# Reading a minibinder's interface with oligoendopeptidase F

The starting design is a helical minibinder of 64 residues that lies against a helical surface of bacterial oligoendopeptidase F.

Target sequence: MENDIKKLDSFKGHLHTSSHTLLNCLLLEEELLMTLTKLYSYASLKESTDRTNPSIQANSSKISALWTKVHTALSFIHNEILIFGEGTIEKYLTEETKLEPFRKSLLEILQKRQHTLHPLQ

Starting design: SLERLRRRVETFKSPEEAKEVLKELFGEDVFAKYLKFVERFPSEEMAFRMLKEIIRQYIDFEEQ

The two are predicted to dock like this:
Amino acid sequence: MENDIKKLDSFKGHLHTSSHTLLNCLLLEEELLMTLTKLYSYASLKESTDRTNPSIQANSSKISALWTKVHTALSFIHNEILIFGEGTIEKYLTEETKLEPFRKSLLEILQKRQHTLHPLQ
Amino acid sequence: SLERLRRRVETFKSPEEAKEVLKELFGEDVFAKYLKFVERFPSEEMAFRMLKEIIRQYIDFEEQ
């Protein structure tokens, strides 16, 4: 988990470099979120059976802190996509078919940017 | 029964079915937290898989 969080540093500021770079970053994001969700789910179940165990409570606190750390570390992805040049996402989707599962999420980010600039204010 | 729930998980046709079961099993507060995790997934396919996995973990935990 911590090694994967550190891998995010190599992507920061680089998502515009290529469709391959964006894909690898999104795949890492999904891997981190999957692992985090499984850890949270297990900790919640353990805590419900023994709310007084200090070892279980300490583990739950670590996972809560990890949740915050992961979500903070991922925040650059949305921000960098927002500043992509016009047509870059469509170009990437054409170049890299493995990005297709991410199409809706990527286009929703761009739609929010365009909606904010709507001329009829 | 847990066996019936396990069969239901494997036959979900939509994320909405998984969300309803998740809310039923964990209550509103925990369900809201799981929704925030699911919202962060950049693909819907993986998000749906995660919802099912959470319910499978619950079943496995209860069978112990």

The binder's third helix sets Phe37 against target Thr37, Tyr40 and Trp67. The following loop reaches target Glu30 and Phe102, and the fourth helix runs along target Met34, Lys38 and Leu45. All structures here are computer models, and their effects on binding are predicted by scoring them rather than measured. Every substitution is made in the binder, on the running best, which is initially the starting design.

## 1. Phe37Ile + Phe41Asp

Can a branched side chain and an acid replace two rings? Predicted affinity is lower. Binder Phe37 lay against target Tyr40 and Trp67, and Phe41 against target Leu33 and Met34. The candidate cannot be placed reliably, but a charge may suit that greasy patch poorly.

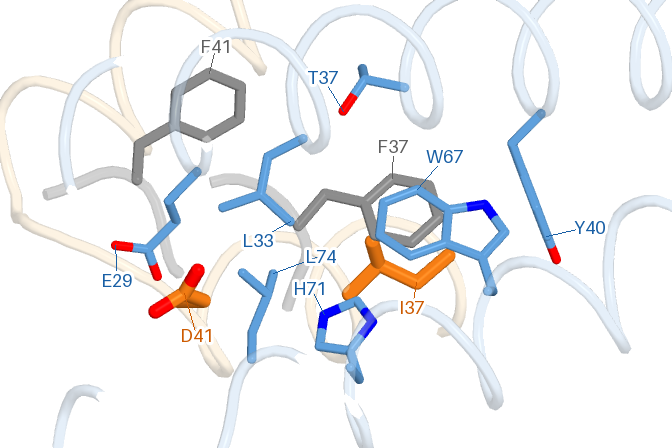
Phe37Ile + Phe41Asp near target Leu33, Tyr40 and Trp67, with old side chains gray, new ones orange and target residues blue. Only one of the repeated predictions is pictured each time, with dashes for its possible hydrogen bonds; the description keeps to bonds found in a majority of the models.

## 2. Glu53Ala

What happens when this fourth-helix glutamate shrinks to alanine? The score is essentially unchanged, and the substitution is not kept. Glutamate rested against target Lys38, which alanine hardly reaches, so that contact seems to contribute little.

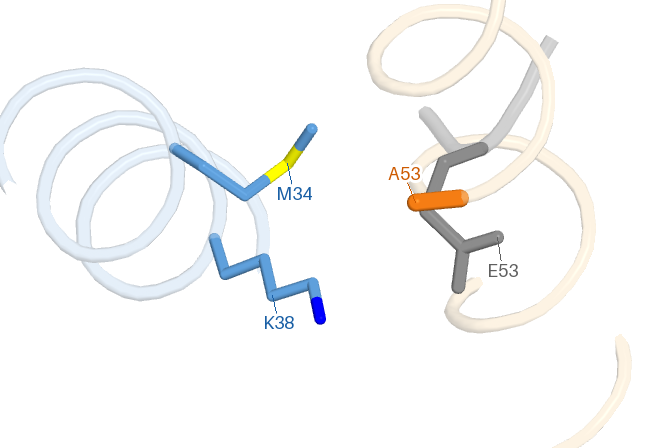
Glu53Ala beside target Met34 and Lys38.

## 3. Ser43Asn + Tyr58Leu

How do a larger loop residue and a smaller helix residue fare together? Predicted affinity is far lower. Binder Ser43 hydrogen-bonded to target Glu30 and nestled against Pro101 and Phe102, while binder Tyr58 only grazed target Leu45. Asparagine may crowd the loop, though no dependable model shows this.

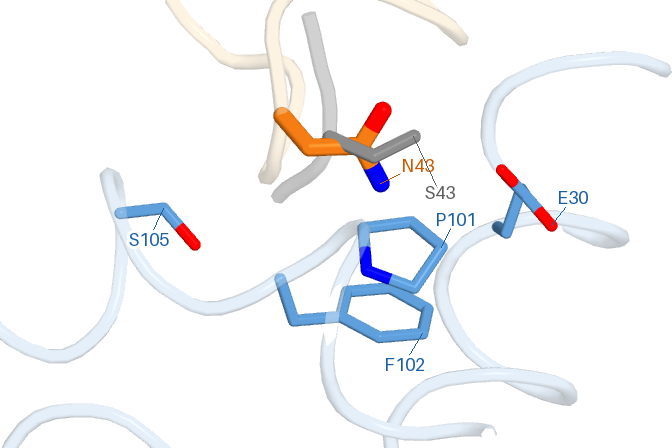
Ser43Asn among target Glu30, Pro101 and Phe102.

## 4. Glu53Asp + Phe61Ile

What if two fourth-helix side chains get shorter? The candidate is inferior by the score. Aspartate gains a salt bridge to target Lys38. Isoleucine touches target Tyr42 and Leu45 but gives up the ring's contacts with Lys46 and Thr49, a loss that may outweigh the new bridge.

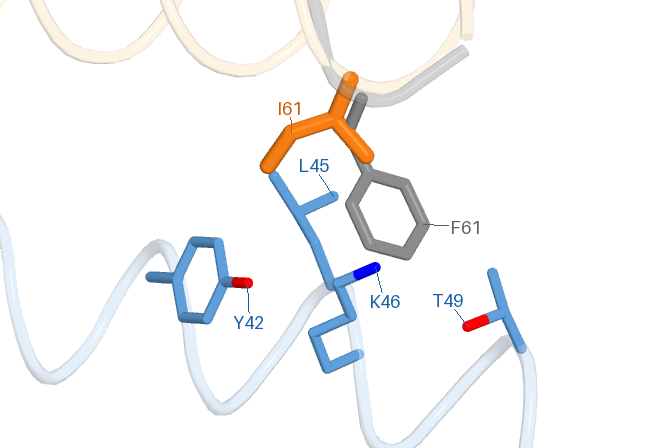
Phe61Ile beside target Tyr42, Leu45, Lys46 and Thr49.

## 5. Phe61Gln

Can a polar amide do this ring's job? Predicted affinity is lower. Phenylalanine covered target Leu45, Lys46 and Thr49. Glutamine's placement is uncertain, but this lone substitution suggests that the patch prefers a broad, nonpolar partner.

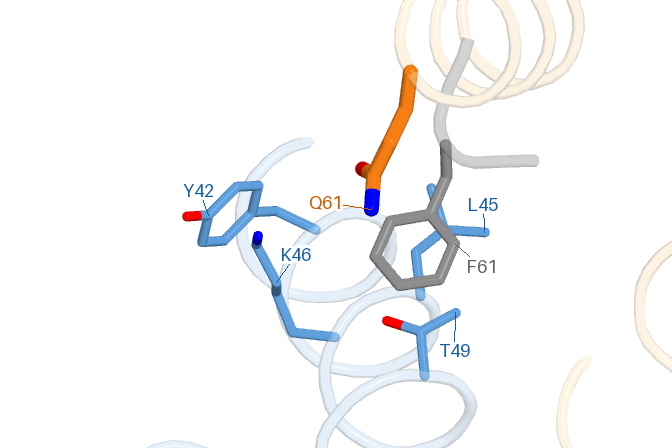
Phe61Gln near target Leu45, Lys46 and Thr49.

## 6. Phe37Ile + Pro42Leu

What comes of pairing isoleucine in the third helix with leucine in the loop? By the score, the pair is inferior. Binder Pro42 met target Glu29, Glu30 and Phe102, and its rigidity may shape the loop. The new contacts are unresolved, and losing the Phe37 ring could also be responsible.

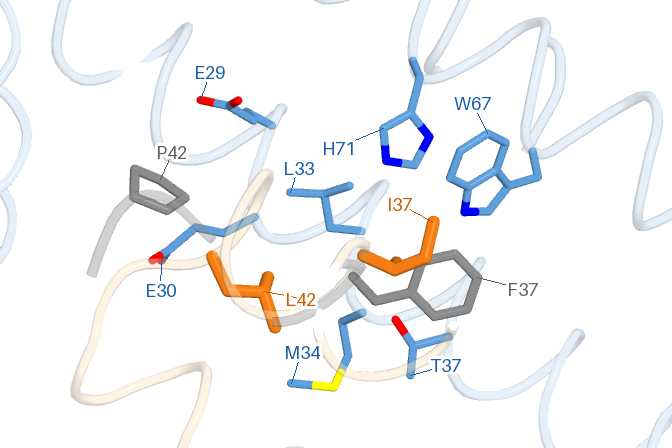
Phe37Ile + Pro42Leu, overlaid on the earlier design's pose, near target Glu29, Glu30 and Trp67.

## 7. Phe37Ile + Phe61Asp

And if that isoleucine comes with an aspartate near the binder's end? Predicted affinity comes out lower. The rings facing target Trp67 and Leu45 both disappear, plausibly costing nonpolar contact, although the candidate settles into no trustworthy arrangement.

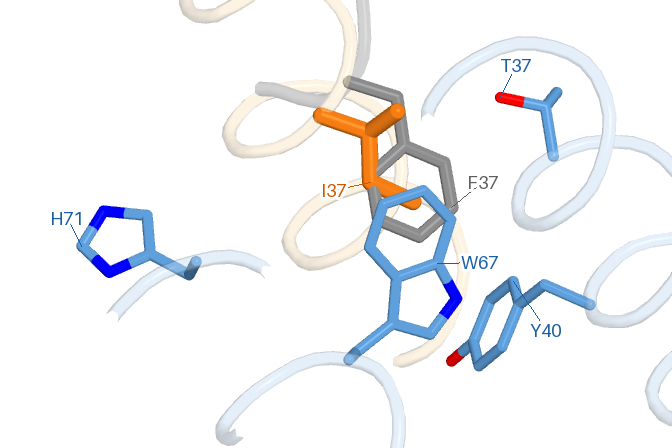
Phe37Ile beside target Thr37, Tyr40 and Trp67.

## 8. Met50Trp + Phe61Arg

How does the fourth helix take added bulk and a positive charge? This candidate is far inferior by the score. Binder Met50 fitted against target Met34 and Thr37, where tryptophan may be too large, and arginine may cover target Leu45 poorly. Both ideas remain guesses without a reliable structure.

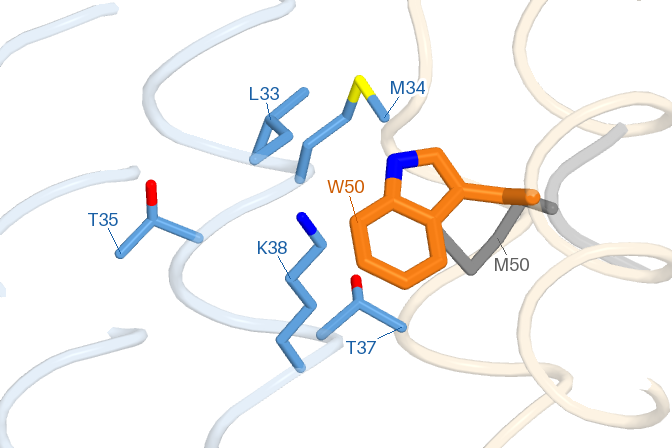
Met50Trp near target Met34, Thr37 and Lys38.

## 9. Arg40Lys + Tyr58Ser

What follows from exchanging one positive residue for another while trimming a tyrosine? Predicted affinity is lower. Binder Arg40 leaned on target Leu33 and His71, and binder Tyr58 skimmed target Leu45. With the new geometry uncertain, the contacts offer no clear explanation.

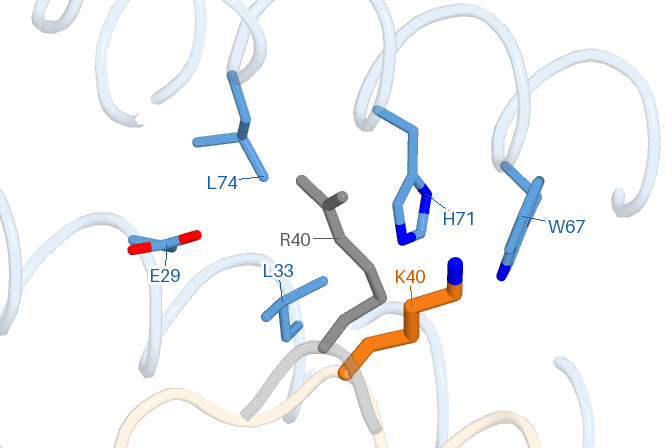
Arg40Lys near target Leu33, Trp67 and His71.

## 10. Tyr58Leu + Phe61Val

Can smaller hydrophobic residues stand in for two nearby aromatics? Predicted affinity is much lower. Both rings sat near target Leu45, with binder Phe61 making most of the contact. The candidate has no convincing placement, but the result hints that size matters here alongside hydrophobicity.

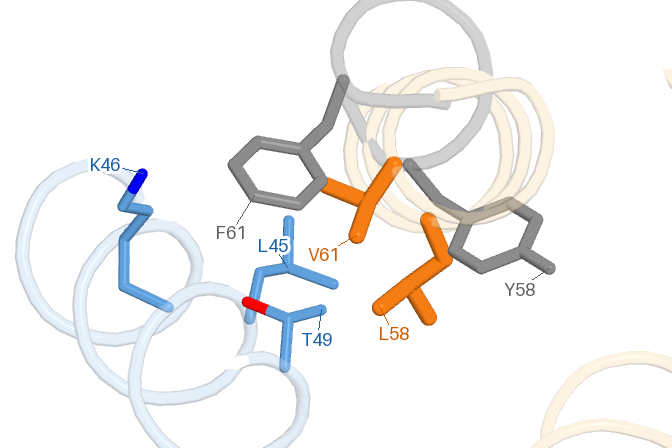
Tyr58Leu + Phe61Val beside target Leu45, Lys46 and Thr49.

## 11. Phe37Met

What does a flexible chain do in place of this ring? Predicted affinity is higher, and the candidate becomes the running best. Methionine meets the same target residues, Thr37, Tyr40 and Trp67, so new partners do not explain the gain. Its unbranched, sulfur-bearing chain may fit the target's aromatic rings more comfortably.

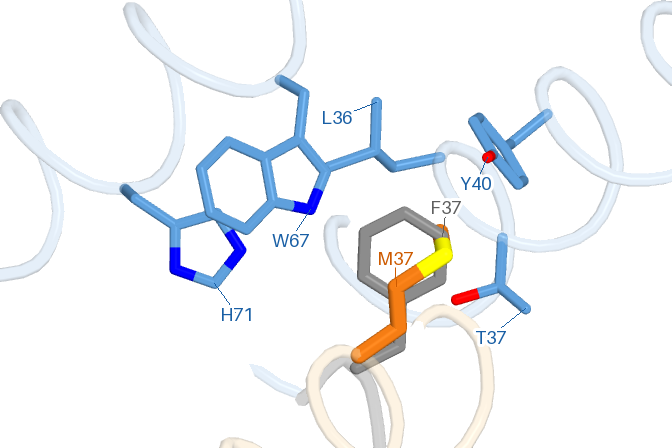
Phe37Met among target Thr37, Tyr40 and Trp67.

## 12. Ser43Thr

Does one extra methyl group in the loop matter? The candidate is inferior by the score. Threonine keeps the side-chain hydrogen bond to target Glu30 and the contacts with Pro101 and Phe102, but the backbone hydrogen bond to Glu30 disappears. The added bulk may nudge the loop.

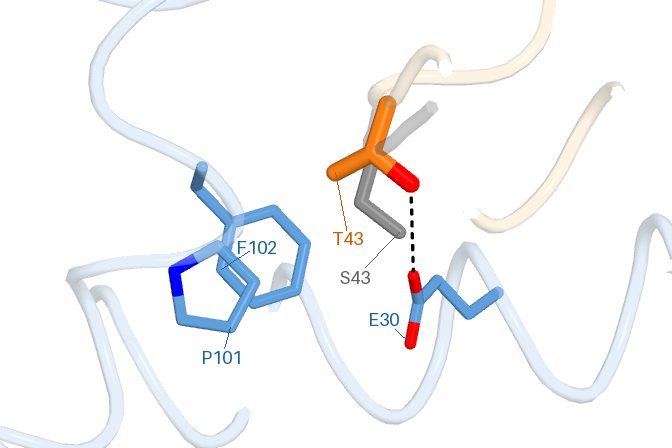
Ser43Thr beside target Glu30, Pro101 and Phe102.

## 13. Ser43Thr + Glu53Ile

What if a hydrophobic residue on the fourth helix joins that threonine? Predicted affinity is again lower than for the running best. Isoleucine rests on target Lys38 as glutamate did, while threonine again lacks the backbone bond to target Glu30. The previous candidate makes threonine the likelier cause.

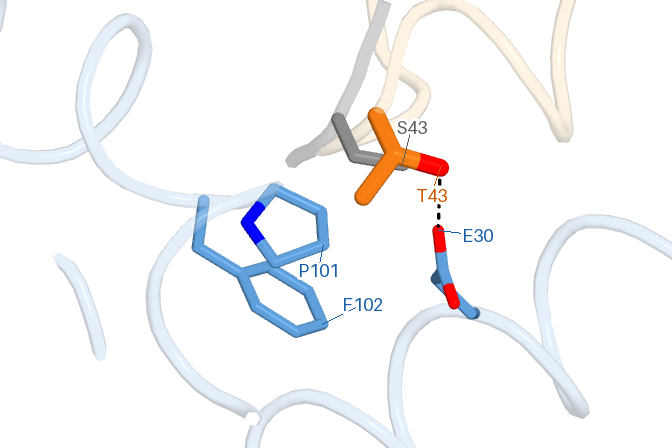
Ser43Thr with target Glu30, Pro101 and Phe102.

## 14. Tyr34Leu + Glu44Asp

How does the binder respond to losing a phenol and shortening an acid? Predicted affinity is far higher, and both substitutions join Phe37Met in the running best. Leucine still lies against target Tyr40 and Ser41, without tyrosine's hydrogen bond to Ser41. Aspartate keeps the salt bridge to target Lys104 but no longer packs against it.

Elsewhere, binder Val30 reaches target Ser44, binder Met37 reaches target Leu36, and binder Arg40 hydrogen-bonds to target His71. Smaller side chains may let the third helix settle closer, though neither substitution can be credited alone.

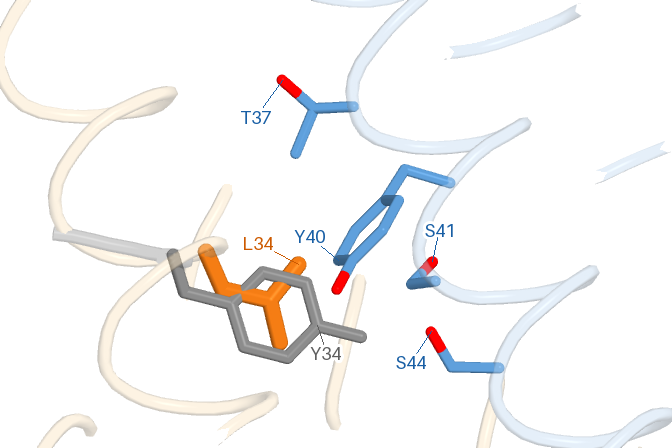
Tyr34Leu near target Tyr40, Ser41 and Ser44.

## 15. Gln57Phe

Does an aromatic ring suit this fourth-helix site? By the score, it is inferior. Glutamine hydrogen-bonded to target Ser41 and the backbone of Lys38, and lay against Tyr42. Phenylalanine only brushes target Lys38, Ser41 and Leu45, apparently giving up those bonds for little in return.

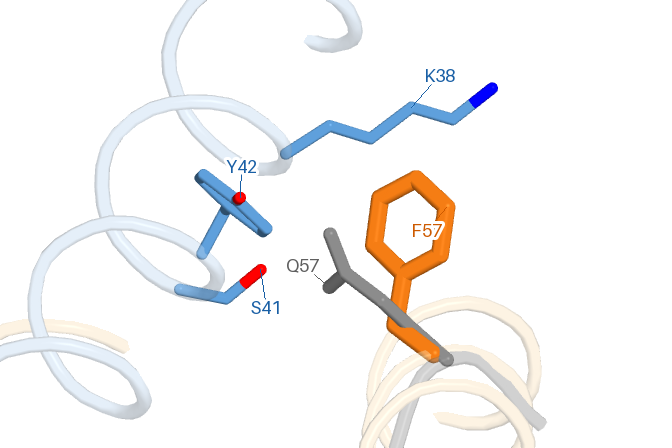
Gln57Phe beside target Lys38, Ser41 and Tyr42.

## 16. Phe26Ile + Arg40Ser

What happens when side chains shrink on the second and third helices? Predicted affinity is far lower. Binder Phe26 covered target Ser41 and Leu45, whereas isoleucine scarcely reaches Leu45. Serine loses arginine's close contact with target Trp67 and hydrogen bond to His71.

Binder Glu45 gains target Pro101, but the fourth helix loses contacts with target Thr37 and Tyr42, suggesting a wider shift in seating.

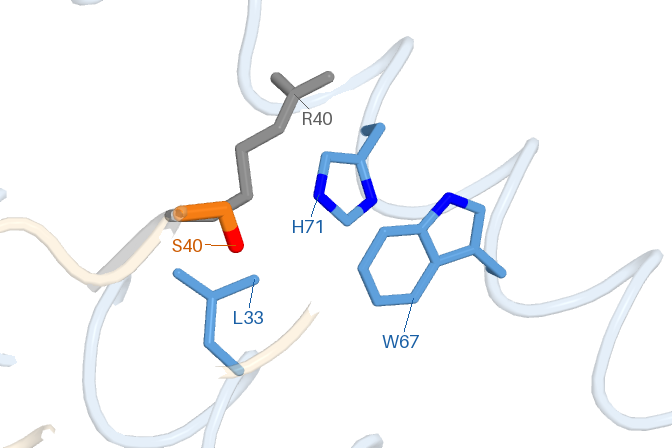
Arg40Ser near target Leu33, Trp67 and His71.

## 17. Ser43Leu

Can the loop trade a hydroxyl for hydrophobic bulk? The trade is inferior by the score. Leucine touches target Glu30, Pro101 and Phe102 but cannot make serine's hydrogen bond to Glu30. Although binder Arg40 picks up target Leu33, the result again suggests that the loop prefers a small residue here.

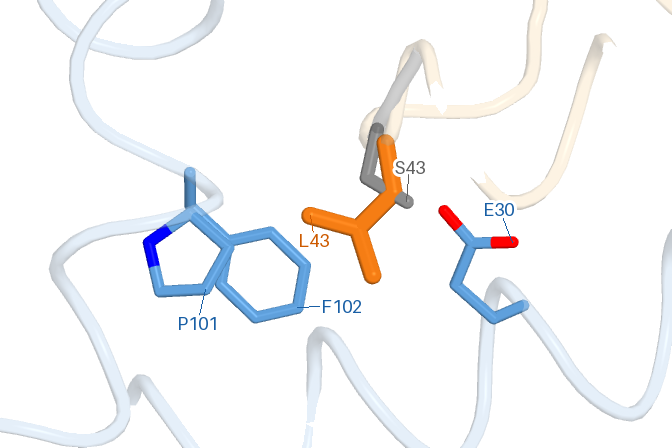
Ser43Leu among target Glu30, Pro101 and Phe102.

## 18. Arg40Ala + Gln57Met

What if two hydrogen-bonding residues become nonpolar? Predicted affinity is higher, and both substitutions are kept. Methionine replaces glutamine's hydrogen bonds with packing along target Lys38, Ser41 and Tyr42, perhaps bending where phenylalanine could not. Alanine largely withdraws from target Trp67 and His71, while binder Lys36 now meets Trp67.

Binder Ser43 loses its hydrogen bond to target Glu30, and binder Met37 and Ile54 lose target Leu36 and Thr37, respectively. The new packing may outweigh these losses, but each substitution's share is unknown.

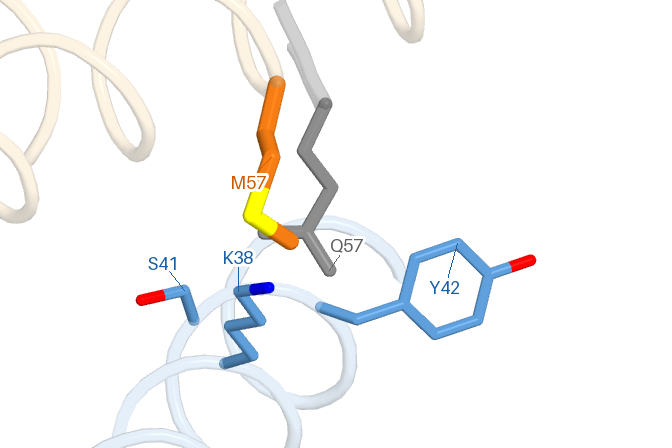
Gln57Met beside target Lys38, Ser41 and Tyr42.

## What this target wants

The best design overall carries Tyr34Leu + Phe37Met + Arg40Ala + Glu44Asp + Gln57Met. Its predicted affinity is far higher than the starting design's, and its interface is modelled with confidence.

Final design: SLERLRRRVETFKSPEEAKEVLKELFGEDVFAKLLKMVEAFPSDEMAFRMLKEIIRMYIDFEEQ

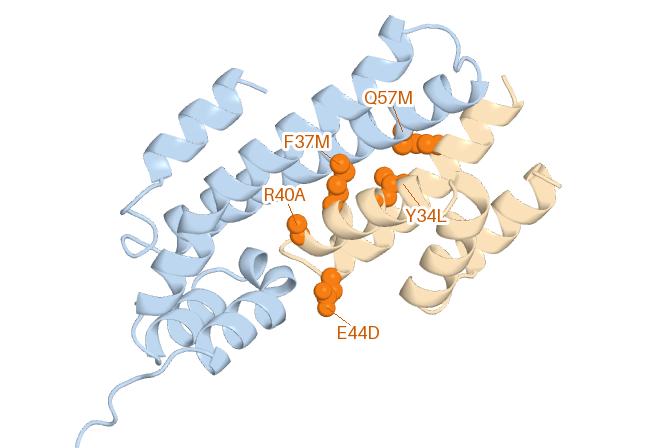
The final complex, with the target pale blue, the binder pale orange and side chains that differ from the start as orange spheres.

The predictions favor a largely nonpolar, adaptable binder face. On the third helix, that means methionine at 37 against target Tyr40 and Trp67, with leucine at 34. On the fourth, it means an acid at 44 for target Lys104, methionine at 57 along target Lys38 and Tyr42, and phenylalanine at 61 over target Leu45, Lys46 and Thr49. Support for the substitutions at 34, 40, 44 and 57 comes only from pairs.

Binder Phe26, Phe41, Pro42 and Met50 look worth keeping, though each is changed only alongside another residue. Position 43 does best with a small serine, while 53 tolerates alanine.

The predictions discourage extra bulk at 43, phenylalanine at 57, and smaller or polar residues at 61, and every pair containing isoleucine at 37 is inferior by the score. On this surface, close fit appears to count for more than preserving every hydrogen bond.